The target was a DUF3305 domain-containing protein from an unclassified Terasakiella.

Target sequence (possibly a single domain): MQIQETMPLGVLVERRKIDHPWQEFAWHVFGVLPGARDDADWETISMEEKQAVYLAKTMNVDLYQRETEGYKNNLESGQPAIFVVLRQGEEEDEHEVDPFLITACPYEAADYLESGEEIVEAVPMPDGVRIWVENFVREHHVEQKFKKRRLRRQEDGLARRIPVRGGRA

Starting minibinder sequence: MSDEEKEKLKKQVKKYYRQFFRIMEKAGKGHYKYPVKRLYELLKKLQAKSPEFSEELSYMEEKLEKILKKN

Structure prediction before any mutation:
Amino acid sequence: MQIQETMPLGVLVERRKIDHPWQEFAWHVFGVLPGARDDADWETISMEEKQAVYLAKTMNVDLYQRETEGYKNNLESGQPAIFVVLRQGEEEDEHEVDPFLITACPYEAADYLESGEEIVEAVPMPDGVRIWVENFVREHHVEQKFKKRRLRRQEDGLARRIPVRGGRA
Amino acid sequence: MSDEEKEKLKKQVKKYYRQFFRIMEKAGKGHYKYPVKRLYELLKKLQAKSPEFSEELSYMEEKLEKILKKN
């Protein structure tokens, strides 16, 4: 079991009116909000003629030791980000997007692009979150002098053979 | 290629185009580079299977490639 830490963040979503023949609105992640209520459910934060902003939900950012390379990459970018993965909202739902996952790991977020069904957006990482992620990386990241590019080679063929103390029977 | 396979590929191209459009609005920031790189790779893979959509895929690939070189 990997070491895990958790922080709740509110997900802010923007609905912006656009000039498009088949689509009246565009939906985007507006930002993330530390300290948001745990029971947030599409609360309207602002409503203007061409733009609405909602606190759509509060979601957990989870940190895992095996993802610390991704967190480190994010932090070193100069513009640390929180990635939000969006799915299409339900047909009867007036909110056309559904925040499905938030993560500090760019690799985890990018993996969701393969199907084509999800949208990945990045927003600025709040300072308090950045410090939290930095501390996690410092505490748990094991720098490897030489990373074996074939570690995924751990086929059942080879792996079942030797390393596990449990013996193979 | 069957008509069913062509339609499936057309749908996939449309899905990647939607992702591409969303990324282009915000790409160029430090950490968009990994999602940009991933989408670029996915488009290249799809292009190998879809000569019919090569022009549309190449358009997206060229735009993403410029972002990757800039970062």

All structures and effects on binding came from computational predictions of the complex, not from measurements.

## Mutant 1

Arginine in place of binder Gln12, phenylalanine in place of Arg18 and leucine in place of Tyr32 made the modelled interaction much weaker. Gln12 and Tyr32 had hydrogen-bonded to the target backbone at Ser115 and Ala122, respectively. Those bonds may have mattered, but the mutant could not be placed reliably.

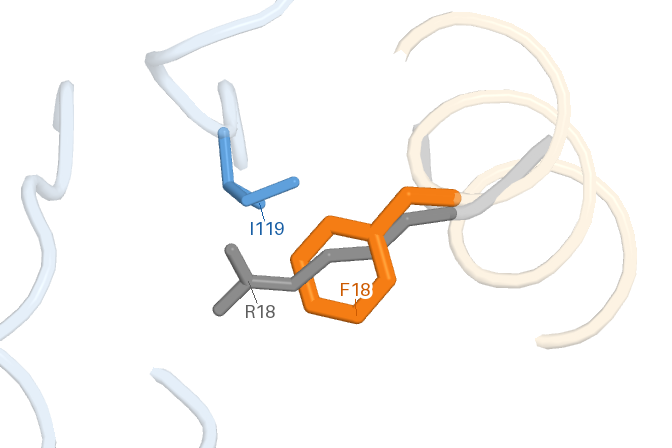
Phenylalanine (orange) in place of binder Arg18 (gray), overlaid on the earlier pose beside target Ile119 (blue). Here and below, any dashes link polar atoms that lie close in one sampled model; the text follows the consensus of the predictions, so the two can differ.

## Mutant 2

Phenylalanine in place of binder Tyr34 and leucine in place of Pro35 strengthened the modelled interaction, and both were carried forward. On helix 2, the new ring kept target Pro106 and exchanged Tyr107 for Asn73, Asn74, Ser77 and Phe83. Proline had only grazed the target, whereas leucine lay against its Phe83, Val120 and Glu121. The pair probably buried more nonpolar surface.

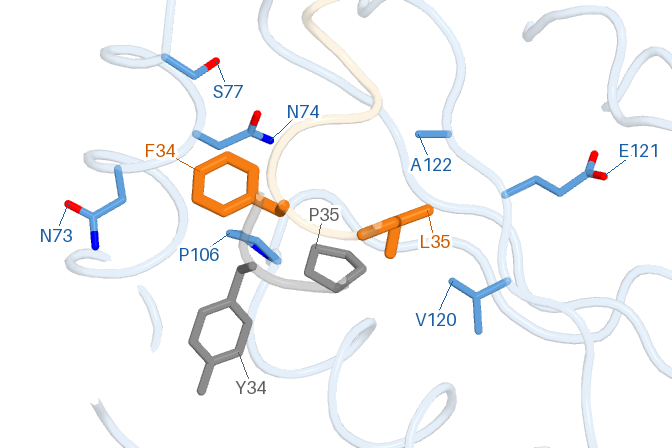
Binder Phe34 and Leu35 in place of tyrosine and proline, with target Asn73, Pro106 and Val120.

## Mutant 3

With histidine in place of binder Lys15, asparagine in place of Tyr16 and glutamine in place of His31, the modelled interaction became far weaker. No dependable pose emerged. Possible causes included removing the Lys15 salt bridge to target Glu117 and the Tyr16 hydrogen bond to the backbone of target Glu114.

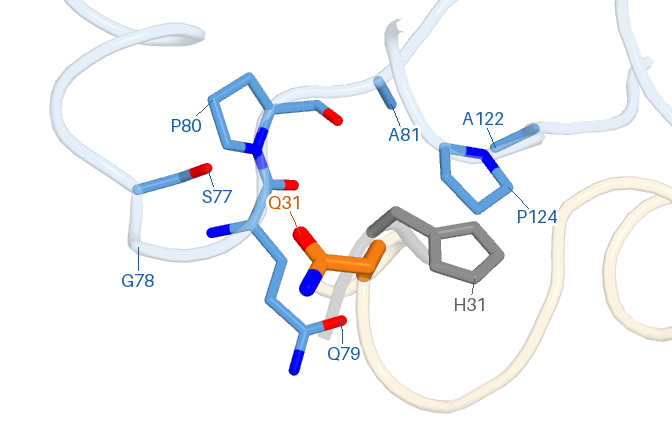
Glutamine in place of binder His31, overlaid on the earlier pose with target Gln79, Ala81 and Pro124.

## Mutant 4

Glycine in place of binder Ala27, arginine in place of Lys29 and asparagine in place of Tyr32 gave a stronger modelled interaction, and these loop mutations were kept. Arg29 formed a salt bridge with target Glu14, a plausible gain despite the nearby positive charge of target Arg16. Asn32 still touched target Ala122 but lacked tyrosine's hydrogen bond, while position 27 remained without a stable contact.

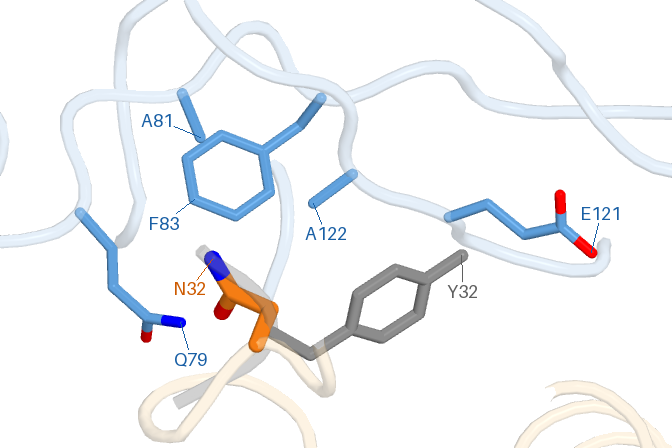
Asparagine in place of binder Tyr32, with target Phe83, Glu121 and Ala122.

## Mutant 5

Arginine in place of binder Lys15, glutamate in place of Arg22 and methionine in place of Lys45 weakened the modelled interaction sharply. Their respective salt bridges to target Glu117, Glu121 and Glu114 disappeared, and Glu22 brought a like charge close to Glu121. This acidic surface probably disfavored the shift toward negative charge.

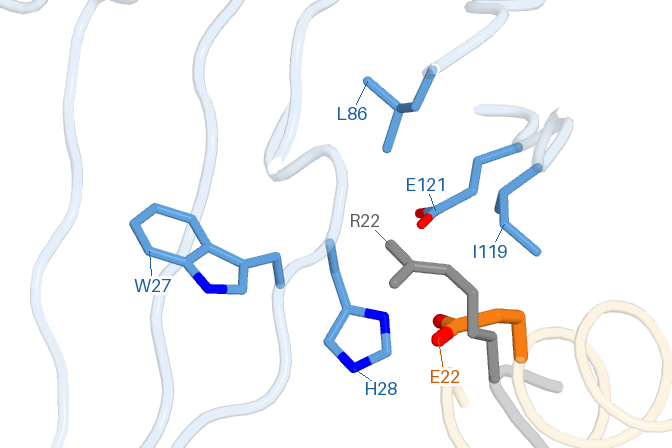
Glutamate in place of binder Arg22, with target His28, Ile119 and Glu121.

## Mutant 6

A binder with leucine in place of Tyr16, tyrosine in place of Arg18 and serine in place of Arg22 showed a much weaker modelled interaction. The pose shifted, and positions 16 and 18 lost hold of target Glu114 and Ile119. Ser22 hydrogen-bonded to target Glu121 but lacked arginine's other contacts, suggesting a poorly anchored helix 1.

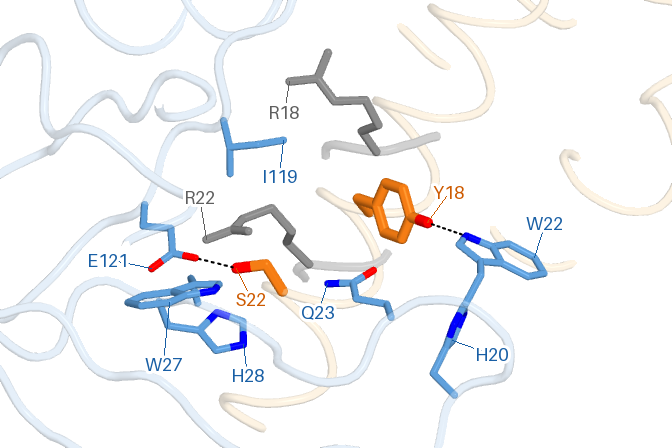
Serine and tyrosine in place of binder Arg22 and Arg18, with target Trp27, Ile119 and Glu121.

## Mutant 7

Histidine in place of binder Gln19 and Glu25, with isoleucine in place of Asn32, left the modelled interaction far weaker. The hydrogen bond from position 19 moved along the target backbone from Val120 to Glu118. His25 and Ile32 only brushed target His28 and Ala122, so the bulkier side chains may have fitted poorly.

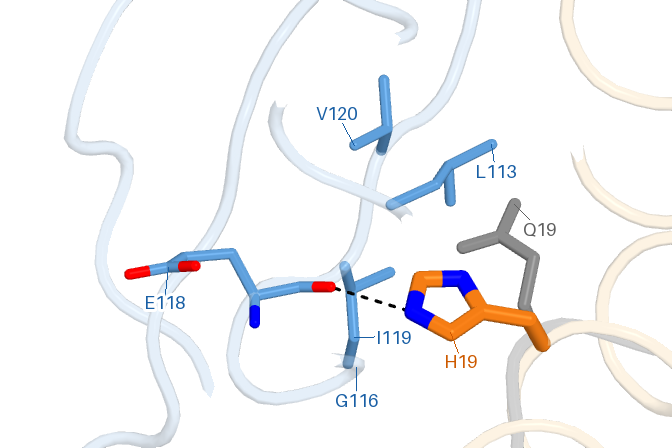
Histidine in place of binder Gln19, with target Leu113, Glu118 and Val120.

## Mutant 8

With alanine in place of binder Arg22, leucine in place of Glu25 and proline in place of Leu35, the modelled interaction weakened greatly. The binder's placement was uncertain. The mutations removed polar groups that had bonded to target Trp27, His28 and Glu121, along with the leucine that had covered target Phe83 and Val120.

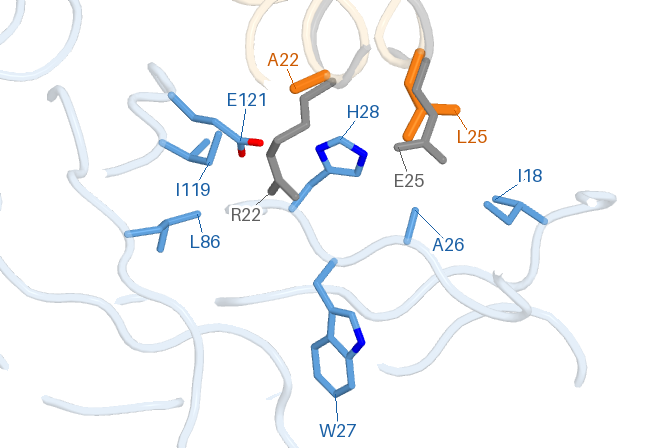
Alanine and leucine in place of binder Arg22 and Glu25, overlaid on the earlier pose with target His28 and Glu121.

## Mutant 9

Methionine in place of binder Gln19 and Asn32, with threonine in place of Phe21, produced a weaker modelled interaction. Met19 still rested on target Leu113 and Ile119 but had no amide for the bond to the Val120 backbone, one possible cost. Thr21 and Met32 made little contact.

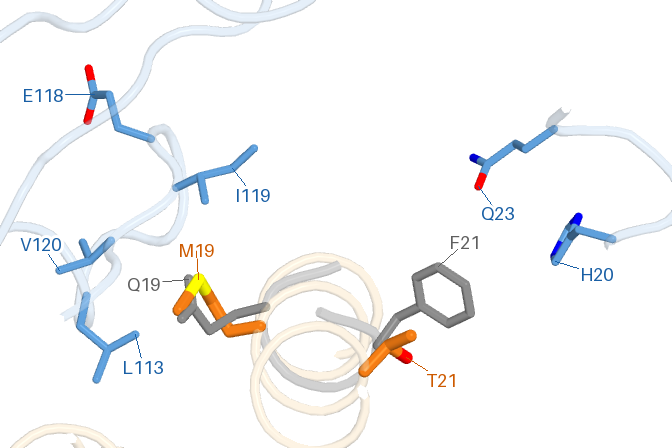
Methionine and threonine in place of binder Gln19 and Phe21, with target His20, Leu113 and Val120.

## Mutant 10

Arginine in place of binder Glu25, asparagine in place of His31 and tryptophan in place of Phe34 weakened the modelled interaction. Hydrogen bonds to target His28 and Gln79 were lost. The larger ring left target Phe83 and Ala110 for more polar neighbors, including Asn73 and Ser77, which apparently did not compensate.

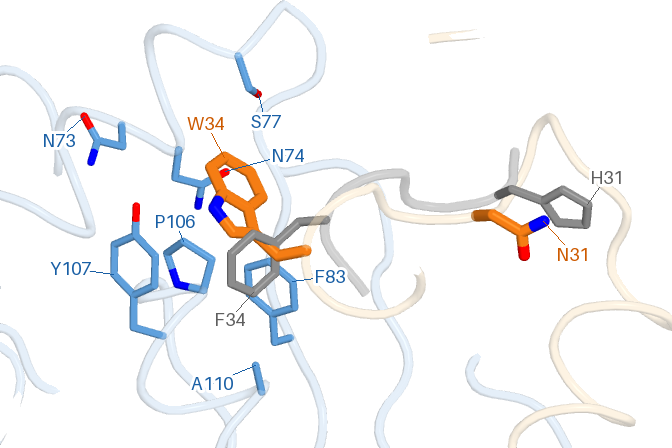
Tryptophan and asparagine in place of binder Phe34 and His31, with target Asn73, Phe83 and Pro106.

## Mutant 11

With proline in place of binder Lys15 and glutamine in place of Arg18, the modelled interaction got weaker. Position 15 lost its salt bridge to target Glu117, and position 18 its contact with target Ile119. Proline, which lacks a backbone amide hydrogen, may also have disturbed helix 1.

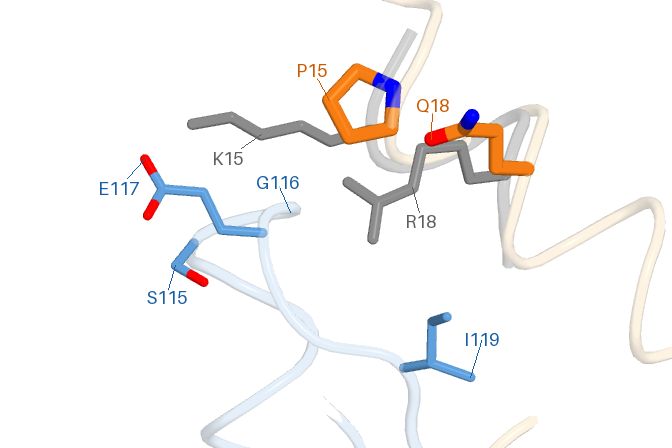
Proline and glutamine in place of binder Lys15 and Arg18, with target Gly116, Glu117 and Ile119.

## Mutant 12

Phenylalanine in place of binder Tyr16, threonine in place of Glu25 and serine in place of Leu42 made the modelled interaction much weaker. Lacking a hydroxyl, Phe16 lost the bond to the target Glu114 backbone, and small Ser42 gave up leucine's packing against target Leu113 and Glu114. These losses seemingly outweighed new backbone hydrogen bonds from Thr25 to target Arg16 and His28.

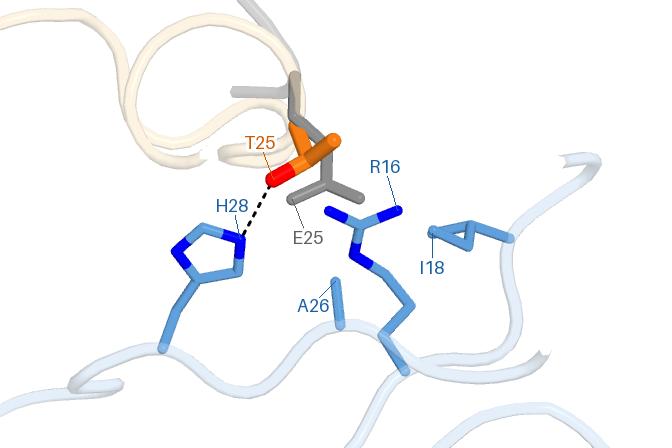
Threonine in place of binder Glu25, with target Arg16 and His28.

## Mutant 13

For phenylalanine in place of binder Tyr16 and methionine in place of Glu25, the modelled interaction was far weaker. Neither nonpolar replacement held a steady contact, and the binder moved. The lost hydrogen bonds to target Glu114 and His28 may together have kept helix 1 aligned.

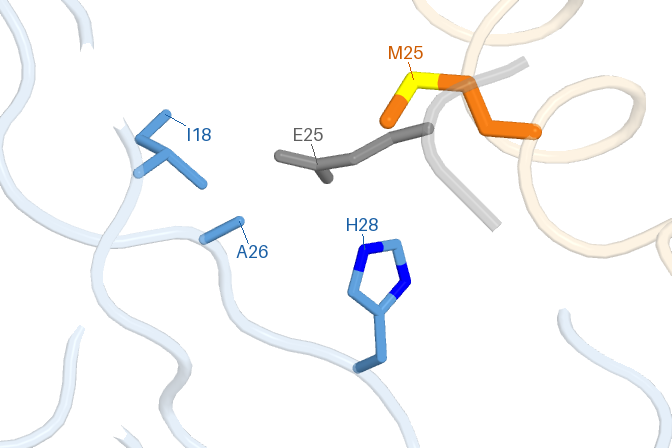
Methionine in place of binder Glu25, with target Ile18, Ala26 and His28.

## Mutant 14

Glutamate in place of binder Arg22 and aspartate in place of Arg38 greatly weakened the modelled interaction. Arg22 had paired with target Glu121, and Arg38 had lain across target Ala110 and Leu113. Repulsion from the target's glutamates was plausible, although there was no reliable pose to examine.

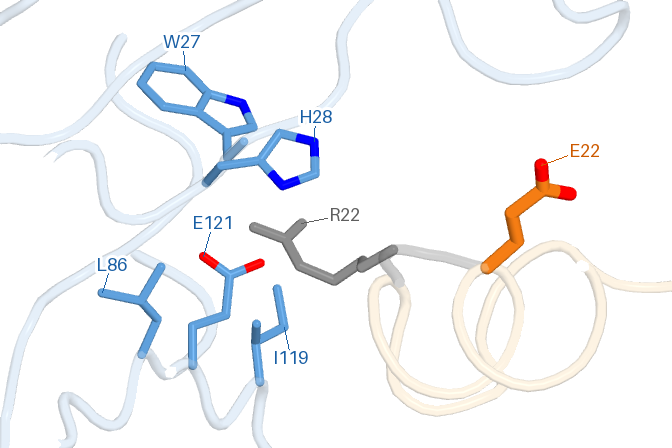
Glutamate in place of binder Arg22, with target Trp27, His28 and Glu121.

## Mutant 15

Leucine in place of binder Gln19 and asparagine in place of Glu25 left the modelled interaction essentially unchanged, and the best design so far was retained. Hydrogen bonds to target Val120 and His28 vanished, while contacts appeared elsewhere with target Gly116, Ser77 and Asn73. The contacts did not clearly explain this tolerance.

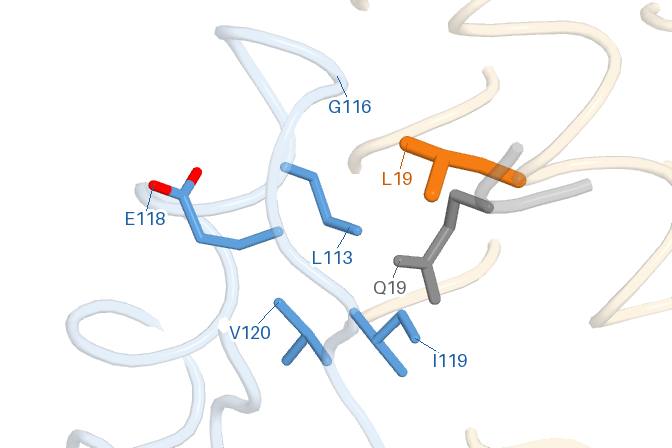
Leucine in place of binder Gln19, with target Leu113, Gly116 and Glu118.

## Mutant 16

With asparagine in place of binder Arg22 and threonine in place of Glu25, the modelled interaction grew stronger, and both were kept. Asn22 hydrogen-bonded to target His28 and Glu121, while binder Lys26 took over the salt bridge to Glu121. Thr25 preserved the bond to His28 and used its backbone to bond with target Arg16 and His28. The shorter side chains may have let the helix settle closer.

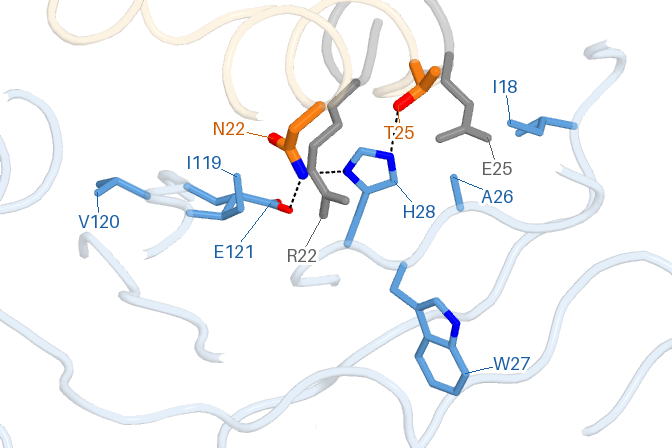
Asparagine and threonine in place of binder Arg22 and Glu25, with target His28, Ile119 and Glu121.

## Mutant 17

Leucine in place of binder Gln19 and glycine in place of Asn71 gave a weaker modelled interaction than the best design so far. Leucine stayed against target Leu113 and Ile119 but lost the bond to the Val120 backbone. Position 71 had no stable contact, making Leu19 the likelier cause, although its tolerance in mutant 15 suggested a dependence on context.

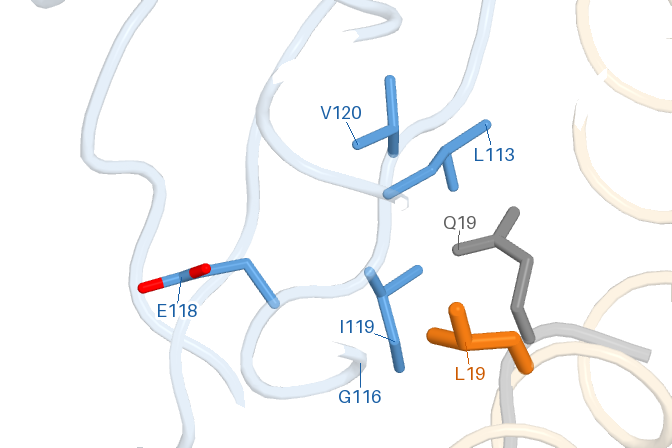
Leucine in place of binder Gln19, with target Leu113, Ile119 and Val120.

## Mutant 18

Phenylalanine in place of binder Tyr16 and lysine in place of Arg18 weakened the modelled interaction. Phe16 again disengaged from target Glu114, Lys18 scarcely reached target Ile119, and binder Gln12 lost its bonds to the target backbone. This pointed to a role for the tyrosine hydroxyl, though it was never removed alone.

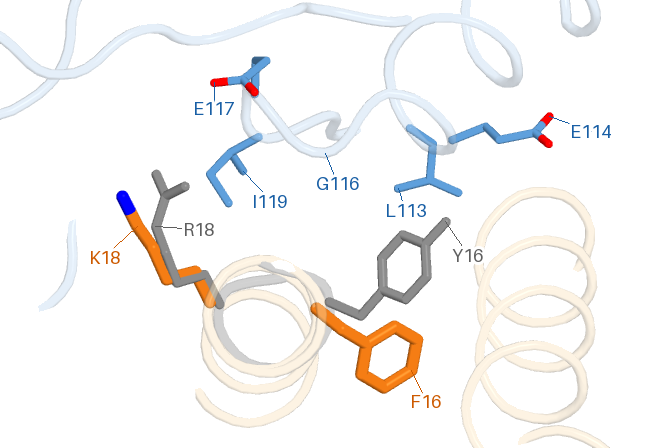
Phenylalanine and lysine in place of binder Tyr16 and Arg18, with target Glu114 and Ile119.

## What the predictions favored

Mutant 16 was the best overall, with a far stronger modelled interaction than the starting binder. It had acquired Asn22, Thr25, Gly27, Arg29, Asn32, Phe34 and Leu35.

Final sequence: MSDEEKEKLKKQVKKYYRQFFNIMTKGGRGHNKFLVKRLYELLKKLQAKSPEFSEELSYMEEKLEKILKKN

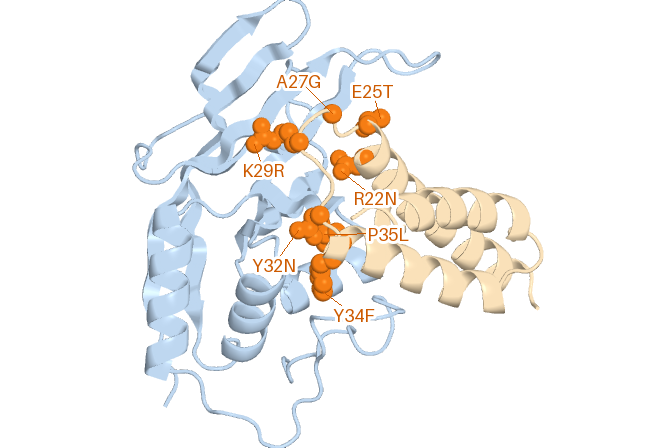
The final complex, with the target pale blue, the binder pale orange and mutated side chains as orange spheres.

Because mutations came in groups, preferences at single positions remained inferences. On binder helix 1, the predictions favored hydrogen bonds to the target backbone: from Gln12 to Glu114 and Ser115, from Tyr16 to Glu114, and from Gln19 to Val120. The compact polar pair Asn22 and Thr25 suited the region around target His28, while Lys15 and the loop's Lys26 matched target Glu117 and Glu121.

On helix 2, the predictions favored hydrophobic Phe34 and Leu35 over target Phe83, Pro106, Ala110 and Val120, with binder Arg38 and Leu42 against target Leu113 and Glu114. They argued against acidic residues at binder positions 22 and 38, replacing Tyr16, proline at 15 or 35, and shrinking Leu42 to a small polar residue.